Substitutions in an antibody Fv against the RCK C-terminal domain of RB4869

An arginine on a β-strand, reached by both antibody chains, marks the binding site on the RCK C-terminal domain of RB4869, an uncharacterized transporter from Rhodopirellula baltica. All structures and binding changes described here come from computation, with no laboratory measurement.

Target sequence: GQSSAEIAESNSIGRRVVRIANPVVSGKRPSDIVAFADSPCQMSRVQREGRWRPTPPDYQFEIGDDVMLVGGASEIRRVSETLGE

Starting Fv: VH: EVQLVESGGGLVQPGGSLRLSCAASGFTISDNQIHWVRQAPGKGLEWVAYIWPADGDTDYADSVKGRFTISADTSKNTAYLQMNSLRAEDTAVYYCSRMVLLSGNYFGLDYWGQGTLVTVSS VL: DIQMTQSPSSLSASVGDRVTITCRASQAVGKYLAWYQQKPGKAPKLLIYAASKLYSGVPSRFSGSGSGTDFTLTISSLQPEDFATYYCQSDDEGPTFGQGTKVEIK

The two are predicted to dock like this:
Amino acid sequence: GQSSAEIAESNSIGRRVVRIANPVVSGKRPSDIVAFADSPCQMSRVQREGRWRPTPPDYQFEIGDDVMLVGGASEIRRVSETLGE
Amino acid sequence: EVQLVESGGGLVQPGGSLRLSCAASGFTISDNQIHWVRQAPGKGLEWVAYIWPADGDTDYADSVKGRFTISADTSKNTAYLQMNSLRAEDTAVYYCSRMVLLSGNYFGLDYWGQGTLVTVSS
Amino acid sequence: DIQMTQSPSSLSASVGDRVTITCRASQAVGKYLAWYQQKPGKAPKLLIYAASKLYSGVPSRFSGSGSGTDFTLTISSLQPEDFATYYCQSDDEGPTFGQGTKVEIK
Repeated sequence: GQSSAEIAESNSIGRRVVRIANPVVSGKRPSDIVAFADSPCQMSRVQREGRWRPTPPDYQFEIGDDVMLVGGASEIRRVSETLGE
Repeated sequence: EVQLVESGGGLVQPGGSLRLSCAASGFTISDNQIHWVRQAPGKGLEWVAYIWPADGDTDYADSVKGRFTISADTSKNTAYLQMNSLRAEDTAVYYCSRMVLLSGNYFGLDYWGQGTLVTVSS
Repeated sequence: DIQMTQSPSSLSASVGDRVTITCRASQAVGKYLAWYQQKPGKAPKLLIYAASKLYSGVPSRFSGSGSGTDFTLTISSLQPEDFATYYCQSDDEGPTFGQGTKVEIK
């Protein structure tokens, strides 16, 4: 559900796996995406073809990749919306 | 201080159900992933499931998918593991633990409860 | 899925010995590797994270090394309280534990 405004939501740091599904980001680097430029959310690792590895410096998004995001819950949600559609 | 206390273990027949609780104190449960890790008698540690209540994210080990459900009630600062369709191989001590960012983007299970024993036996 | 294989499964050692335990991941995990200590009847305790970083309060005789697939936990001079079972754990999508290494009194 949409937890609204839970008021001052905690800013604790966690992580979440997100599947890349938005064609708009395909082929782009994280630095090319405004949501990453404005967010303290990090992409620590990526999985392609069942293998997780640290995100390469020259990583480019590909539909079907999984990425591990590290950040606050609201920042992760915002970035996830861009990546997944 | 940070504490996690599991409860709800016991003896149950195969096919039965049991609900475990993980009551947290010293931190807000929604701030961190809460993990369940089990250990069968004489065996090693096996990860079972996690929930991050602030985000709503959950995941499960293949061995329990479809049978176990993890949830949290932030008003009680407690996580739960509902275990259905229990099998003999689910017999174990069940621990809950919190996962926190330690440095950089590296996490660890820094606090653990004392565990609660689940015995599935006919 | 990543499998974590520890070696040896058990070992016997005396107080003062240098003890080395290894852990191999089936795929490269970078430095996303932790070590835990567990004494009988107790919950595990975090010792090392990020392959080599000591968790708060852990004695300096414990050290970790490795990157990629091969990792080592070393106890430089074994103490009586170090007789326990040690687990490595990959910090992947779902944590995966090794099968454990039991360190016993010789």

Heavy- and light-chain residues carry the prefixes H: and L:, and unprefixed residues belong to the target. Numbering is sequential along each chain and follows no antibody scheme.

In the starting model this arginine, Arg15, forms a salt bridge with L:Asp91, lies against H:Trp52, H:Met99 and H:Phe107, and offers its backbone to H:Gln33 for a hydrogen bond. Its neighbour Arg16 pairs with H:Asp55, while Arg45 meets L:Tyr32. The starting Fv serves as the first lead, and each round modifies the current lead.

Round 1. The variant with L:D92N and L:G94P, both in CDR-L3, is estimated to have higher affinity than the current lead. L:Asp92 only brushes Arg15, Arg45 and Met68, whereas L:Asn92 hydrogen-bonds to Arg45 and rests against target Trp52. The backbone of H:Asn105 also gains a bond to Arg45. Position L:94 makes no lasting contact as either residue, although proline may stiffen the loop. The two effects cannot be separated, and both substitutions are carried forward.

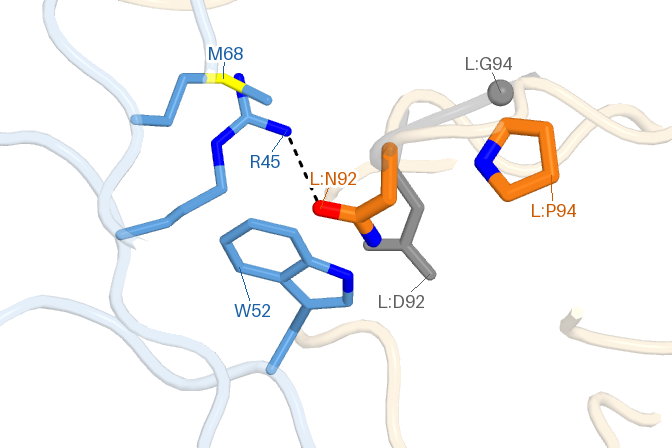
L:D92N and L:G94P near Arg45, Trp52 and Met68, with old side chains gray, new ones orange and target residues blue. Here and below, any dashes link polar atoms that lie close in one sampled model; the text follows the consensus of the predictions, so the two can differ.

Round 2. With H:F107Y in CDR-H3, the Fv is predicted to be a far weaker hit than the current lead. H:Phe107 lies over Gly14, Arg15 and Val70, but the tyrosine variant yields no reliable model of the complex. The only difference is a hydroxyl, which may lack room or a polar partner on this closely fitted surface. Phenylalanine is retained.

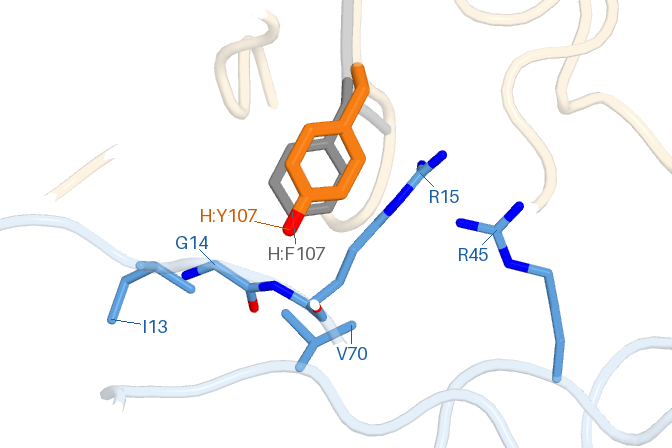
H:F107Y, overlaid on the earlier pose, with Ile13, Gly14, Arg15, Arg45 and Val70.

Round 3. Combining H:Q33E with L:Q27R gives a computed loss in affinity. In CDR-H1, H:Glu33 trades the glutamine's hydrogen bond to the Arg15 backbone for a salt bridge with its side chain. In CDR-L1, L:Arg27 touches Gly50 as the glutamine does. Arg45 gains a salt bridge with L:Asp91 and loses its bond to H:Asn105. The amide, which can donate a hydrogen bond where a carboxylate cannot, may suit the exposed strand better, though L:Arg27 could also be responsible. Neither is kept.

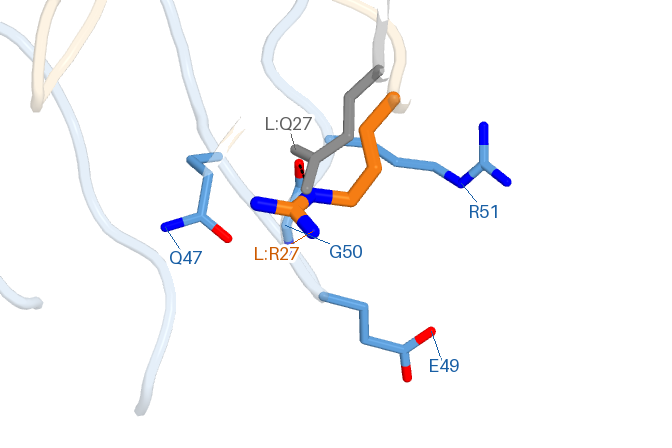
L:Q27R beside Gln47, Glu49, Gly50 and Arg51.

Round 4. Judged against the current lead, the H:D57H variant has a firmer predicted hold on the target. In CDR-H2, H:Asp57 only grazes Arg16, while histidine settles against it. A flat ring can stack on an arginine, which plausibly offers more than a poorly placed negative charge. The light chain also adjusts: L:Gln27 bonds to the backbone of Gly50 and Trp52, and the L:Asn92 backbone bonds to Arg15, while Arg45 loses its bonds to L:Asn92 and H:Asn105. The substitution is adopted.

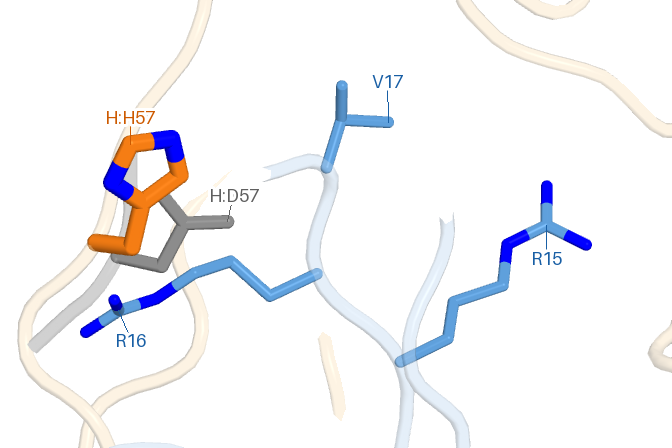
H:D57H beside Arg15, Arg16 and Val17.

Round 5. With H:D55F and L:Y32F, affinity is expected to decrease. H:Phe55 in CDR-H2 stays against Arg16, reaches the helix residues Ala73, Ile76 and Arg77, and bonds to Arg77 through its backbone. However, the salt bridge to Arg16 disappears, as does the H:Ala54 backbone bond to Arg77. L:Phe32 in CDR-L1 keeps the contact with Arg45. Elsewhere, L:Glu93 pairs with Arg15 and H:Asn105 regains its bond to Arg45. Broader contact may not repay the lost charge at H:55, but the missing tyrosine hydroxyl could matter too. The lead is unchanged.

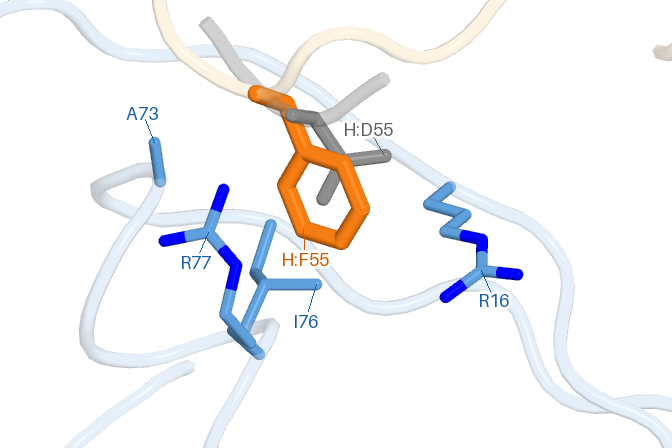
H:D55F with Arg16, Ala73, Ile76 and Arg77.

Round 6. The CDR-H2 pair H:P53V and H:D55E is predicted to be affinity-enhancing. Glutamate, a methylene longer than aspartate, preserves the Arg16 salt bridge while reaching Ala73 and Ile76. H:Val53 skims Ile7, where proline has no persistent contact. H:Phe107 now meets Ile13, the L:Asp91 backbone bonds to Arg15, and L:Glu93 bonds to the Val17 backbone, although H:Asp31 loses a backbone bond to Ser12. Combining charge with reach is a plausible advantage, and removing proline may also let the loop adjust. Both are carried forward.

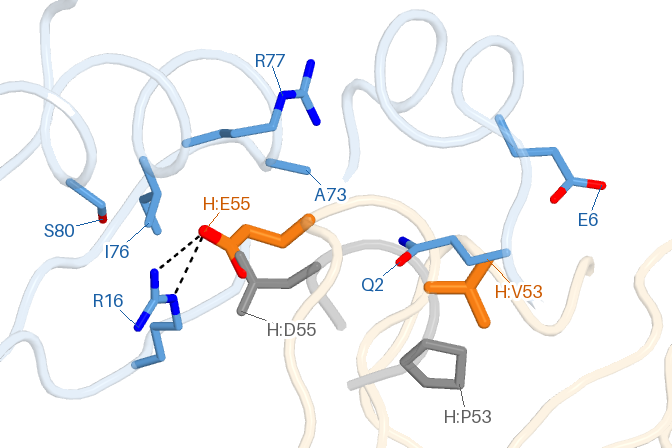
H:D55E and H:P53V with Glu6, Arg16, Ala73, Ile76 and Arg77.

Round 7. The H:V53T variant's affinity is estimated to be close to that of the current lead. Valine makes marginal contact with Ile7, and the similarly shaped threonine is just as lightly engaged with Glu6, Ile7 and Ala8. H:His57 gains a hydrogen bond to Arg16 without evident benefit. This peripheral position seems indifferent to a methyl or a hydroxyl, and valine stays.

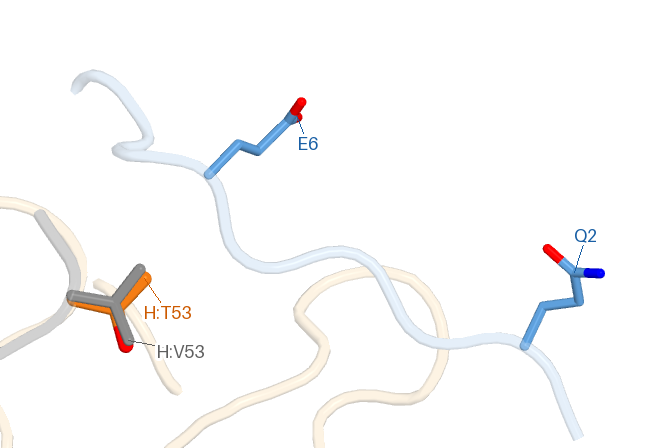
H:V53T near Gln2 and Glu6.

Round 8. Carrying H:A54D and H:N105T, the Fv is modelled as a much weaker hit than the current lead. In the lead, the H:Ala54 backbone in CDR-H2 bonds to Arg77, and H:Asn105 in CDR-H3 bonds to Gln42 and lies against Val70. The variant cannot be placed on the target with confidence. Aspartate might disturb the close approach to the helix, or branched threonine might fail to reach Gln42. Both are discarded.

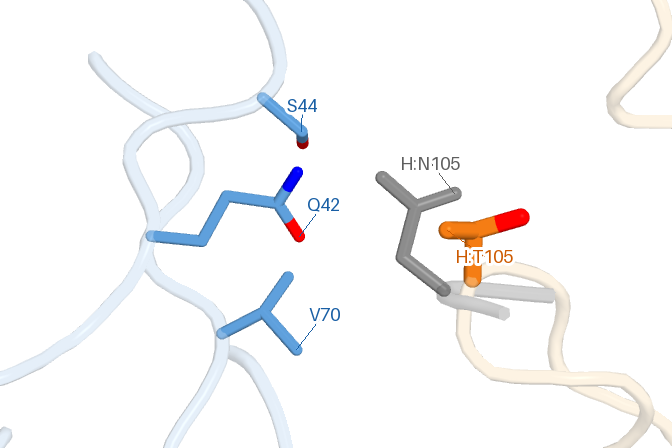
H:N105T, overlaid on the earlier pose, with Gln42, Ser44 and Val70.

Round 9. H:E55D together with L:Y32R gives a large computed loss in affinity. The substitutions shorten the acid that spans Arg16, Ala73 and Ile76, and replace the ring beside Arg45 with a positive charge. No dependable bound structure emerges. Because earlier leads accommodate H:Asp55, repulsion between L:Arg32 and Arg45 is the likelier cause, though it is not tested alone. The lead stands.

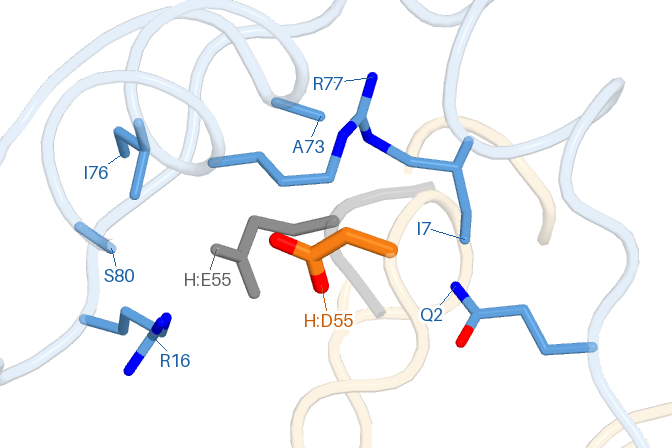
H:E55D, overlaid on the earlier pose, with Arg16, Ala73, Ile76 and Arg77.

Round 10. With H:L101F and L:D91S, the predicted hold on the target is far looser than that of the current lead. In the lead, H:Leu101 of CDR-H3 makes a nonpolar contact with Ile13, while L:Asp91 of CDR-L3 forms the Arg15 salt bridge and backbone bonds to Arg15 and Arg45. The variant's position on the target is unresolved. Serine cannot balance the arginine's charge, and phenylalanine may crowd Ile13, so either could contribute. Neither is retained.

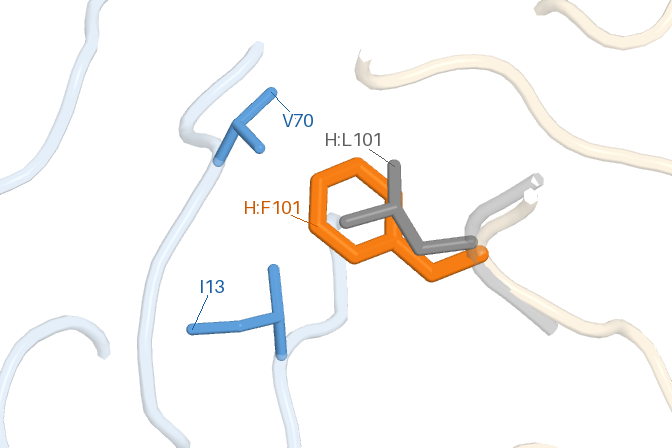
H:L101F, overlaid on the earlier pose, with Ile13 and Val70.

Round 11. With H:D31E, H:N32Y and L:E93Q, affinity is expected to increase. In CDR-H1, the simple contact of H:Asp31 with Ser12 becomes a hydrogen bond from the H:Glu31 backbone. H:Tyr32 lightly touches Ser12, which asparagine does not steadily reach. In CDR-L3, L:Gln93 remains against Val17 but shifts its hydrogen bond from the Val17 backbone to Arg15, and L:Asp91 loses its backbone bond to Arg15. These modest rearrangements do not single out a cause. All three are adopted.

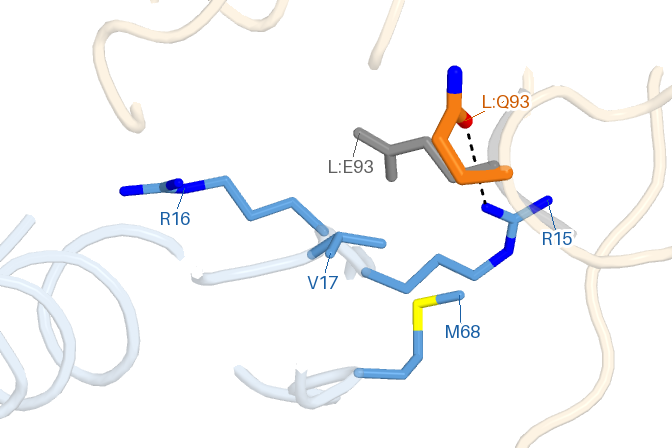
L:E93Q with Arg15, Arg16, Val17 and Met68.

Round 12. The pair H:E55Q and L:Q27H is predicted to be strongly affinity-reducing. H:Gln55 hydrogen-bonds to Arg16 and the Ala73 backbone, but gives up the salt bridge and the Ile76 contact. H:Ala54 also loses its bond to Arg77. L:His27 merely rests against Gly50, without the glutamine's contact with Arg51 or its bonds to the Gly50 and Trp52 backbone. Weakening both flanks of the interface probably explains the drop, and the pair is rejected.

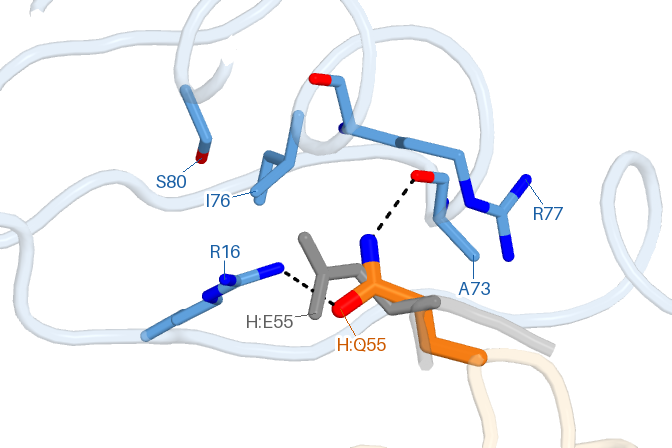
H:E55Q with Arg16, Ala73, Ile76, Arg77 and Ser80.

Round 13. The estimated affinity of the H:M99L variant is about equal to that of the current lead. Both methionine and leucine at this CDR-H3 position lie against Arg15, suggesting that either medium-sized nonpolar side chain can line the space beside it. Methionine is kept.

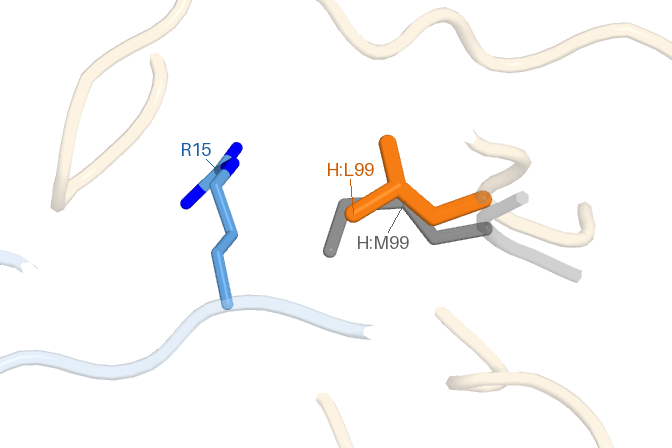
H:M99L beside Arg15.

Round 14. The Fv with H:E31F and H:Q33W is computed to be a far weaker hit than the current lead. In the lead, H:Glu31 bonds to Ser12 through its backbone and H:Gln33 bonds to the backbone of Arg15. With large aromatic residues at both CDR-H1 positions, no trustworthy binding mode is found. Tryptophan removes the amide and may obstruct the strand, although phenylalanine could also interfere. Both are dropped.

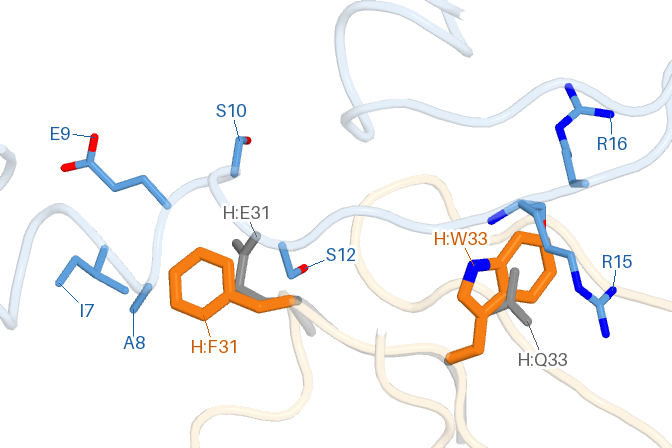
H:E31F and H:Q33W, overlaid on the earlier pose, with Ile7, Ser10, Ser12, Arg15 and Arg16.

Round 15. H:E55Q combined with L:D91N gives a large predicted loss in affinity. Each replaces an acid with an amide of nearly the same shape, removing the charged partners of Arg16 and Arg15, respectively. The modelling does not settle on a credible complex. This points to charge as important, without showing which salt bridge matters more. The lead is retained.

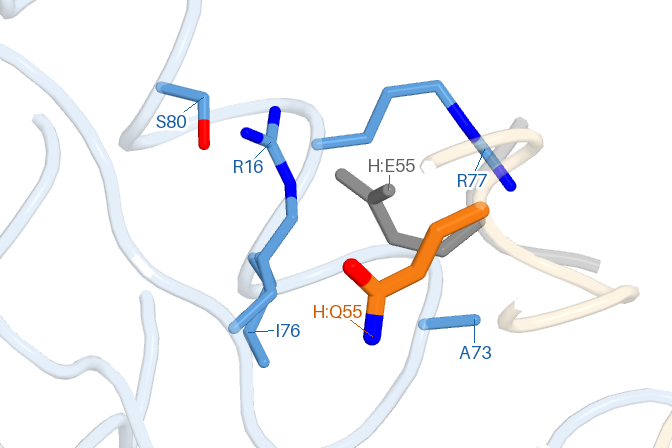
H:E55Q, overlaid on the earlier pose, with Arg16, Ala73, Ile76, Arg77 and Ser80.

The best design overall is that of round 11, which has a confidently modelled interface and is predicted to bind far better than the starting Fv. It carries H:D31E, H:N32Y, H:P53V, H:D55E, H:D57H, L:D92N, L:E93Q and L:G94P.

Final Fv: VH: EVQLVESGGGLVQPGGSLRLSCAASGFTISEYQIHWVRQAPGKGLEWVAYIWVAEGHTDYADSVKGRFTISADTSKNTAYLQMNSLRAEDTAVYYCSRMVLLSGNYFGLDYWGQGTLVTVSS VL: DIQMTQSPSSLSASVGDRVTITCRASQAVGKYLAWYQQKPGKAPKLLIYAASKLYSGVPSRFSGSGSGTDFTLTISSLQPEDFATYYCQSDNQPPTFGQGTKVEIK

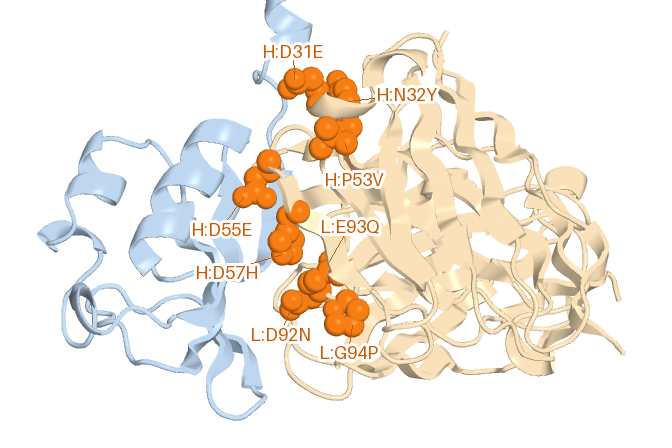
The final complex, with the target pale blue, the Fv pale orange and side chains that differ from the start as orange spheres.

The predictions favor a binder that gives Arg15 and Arg16 each an acidic partner and a close-fitting neighbour. For Arg15 these are L:Asp91 and methionine or leucine at H:99. For Arg16 they are H:Glu55, long enough to reach Ala73 and Ile76, and the ring of H:His57. Nonpolar contact comes from H:Phe107 and H:Leu101 around Ile13 and Val70, and from H:Trp52 against Gly14 and the helix. The favored designs place neutral amides at H:33, L:27, L:92 and L:93, a small residue at H:54, and tyrosine at L:32 beside Arg45.

The clearest thing to avoid is a hydroxyl on the H:107 ring. On evidence from combined substitutions only, the predictions also disfavor neutralizing H:55 or L:91, placing a positive charge at L:32, and putting bulky rings at H:31 and H:33. An added salt bridge does not by itself ensure a predicted gain, even on this arginine-rich surface.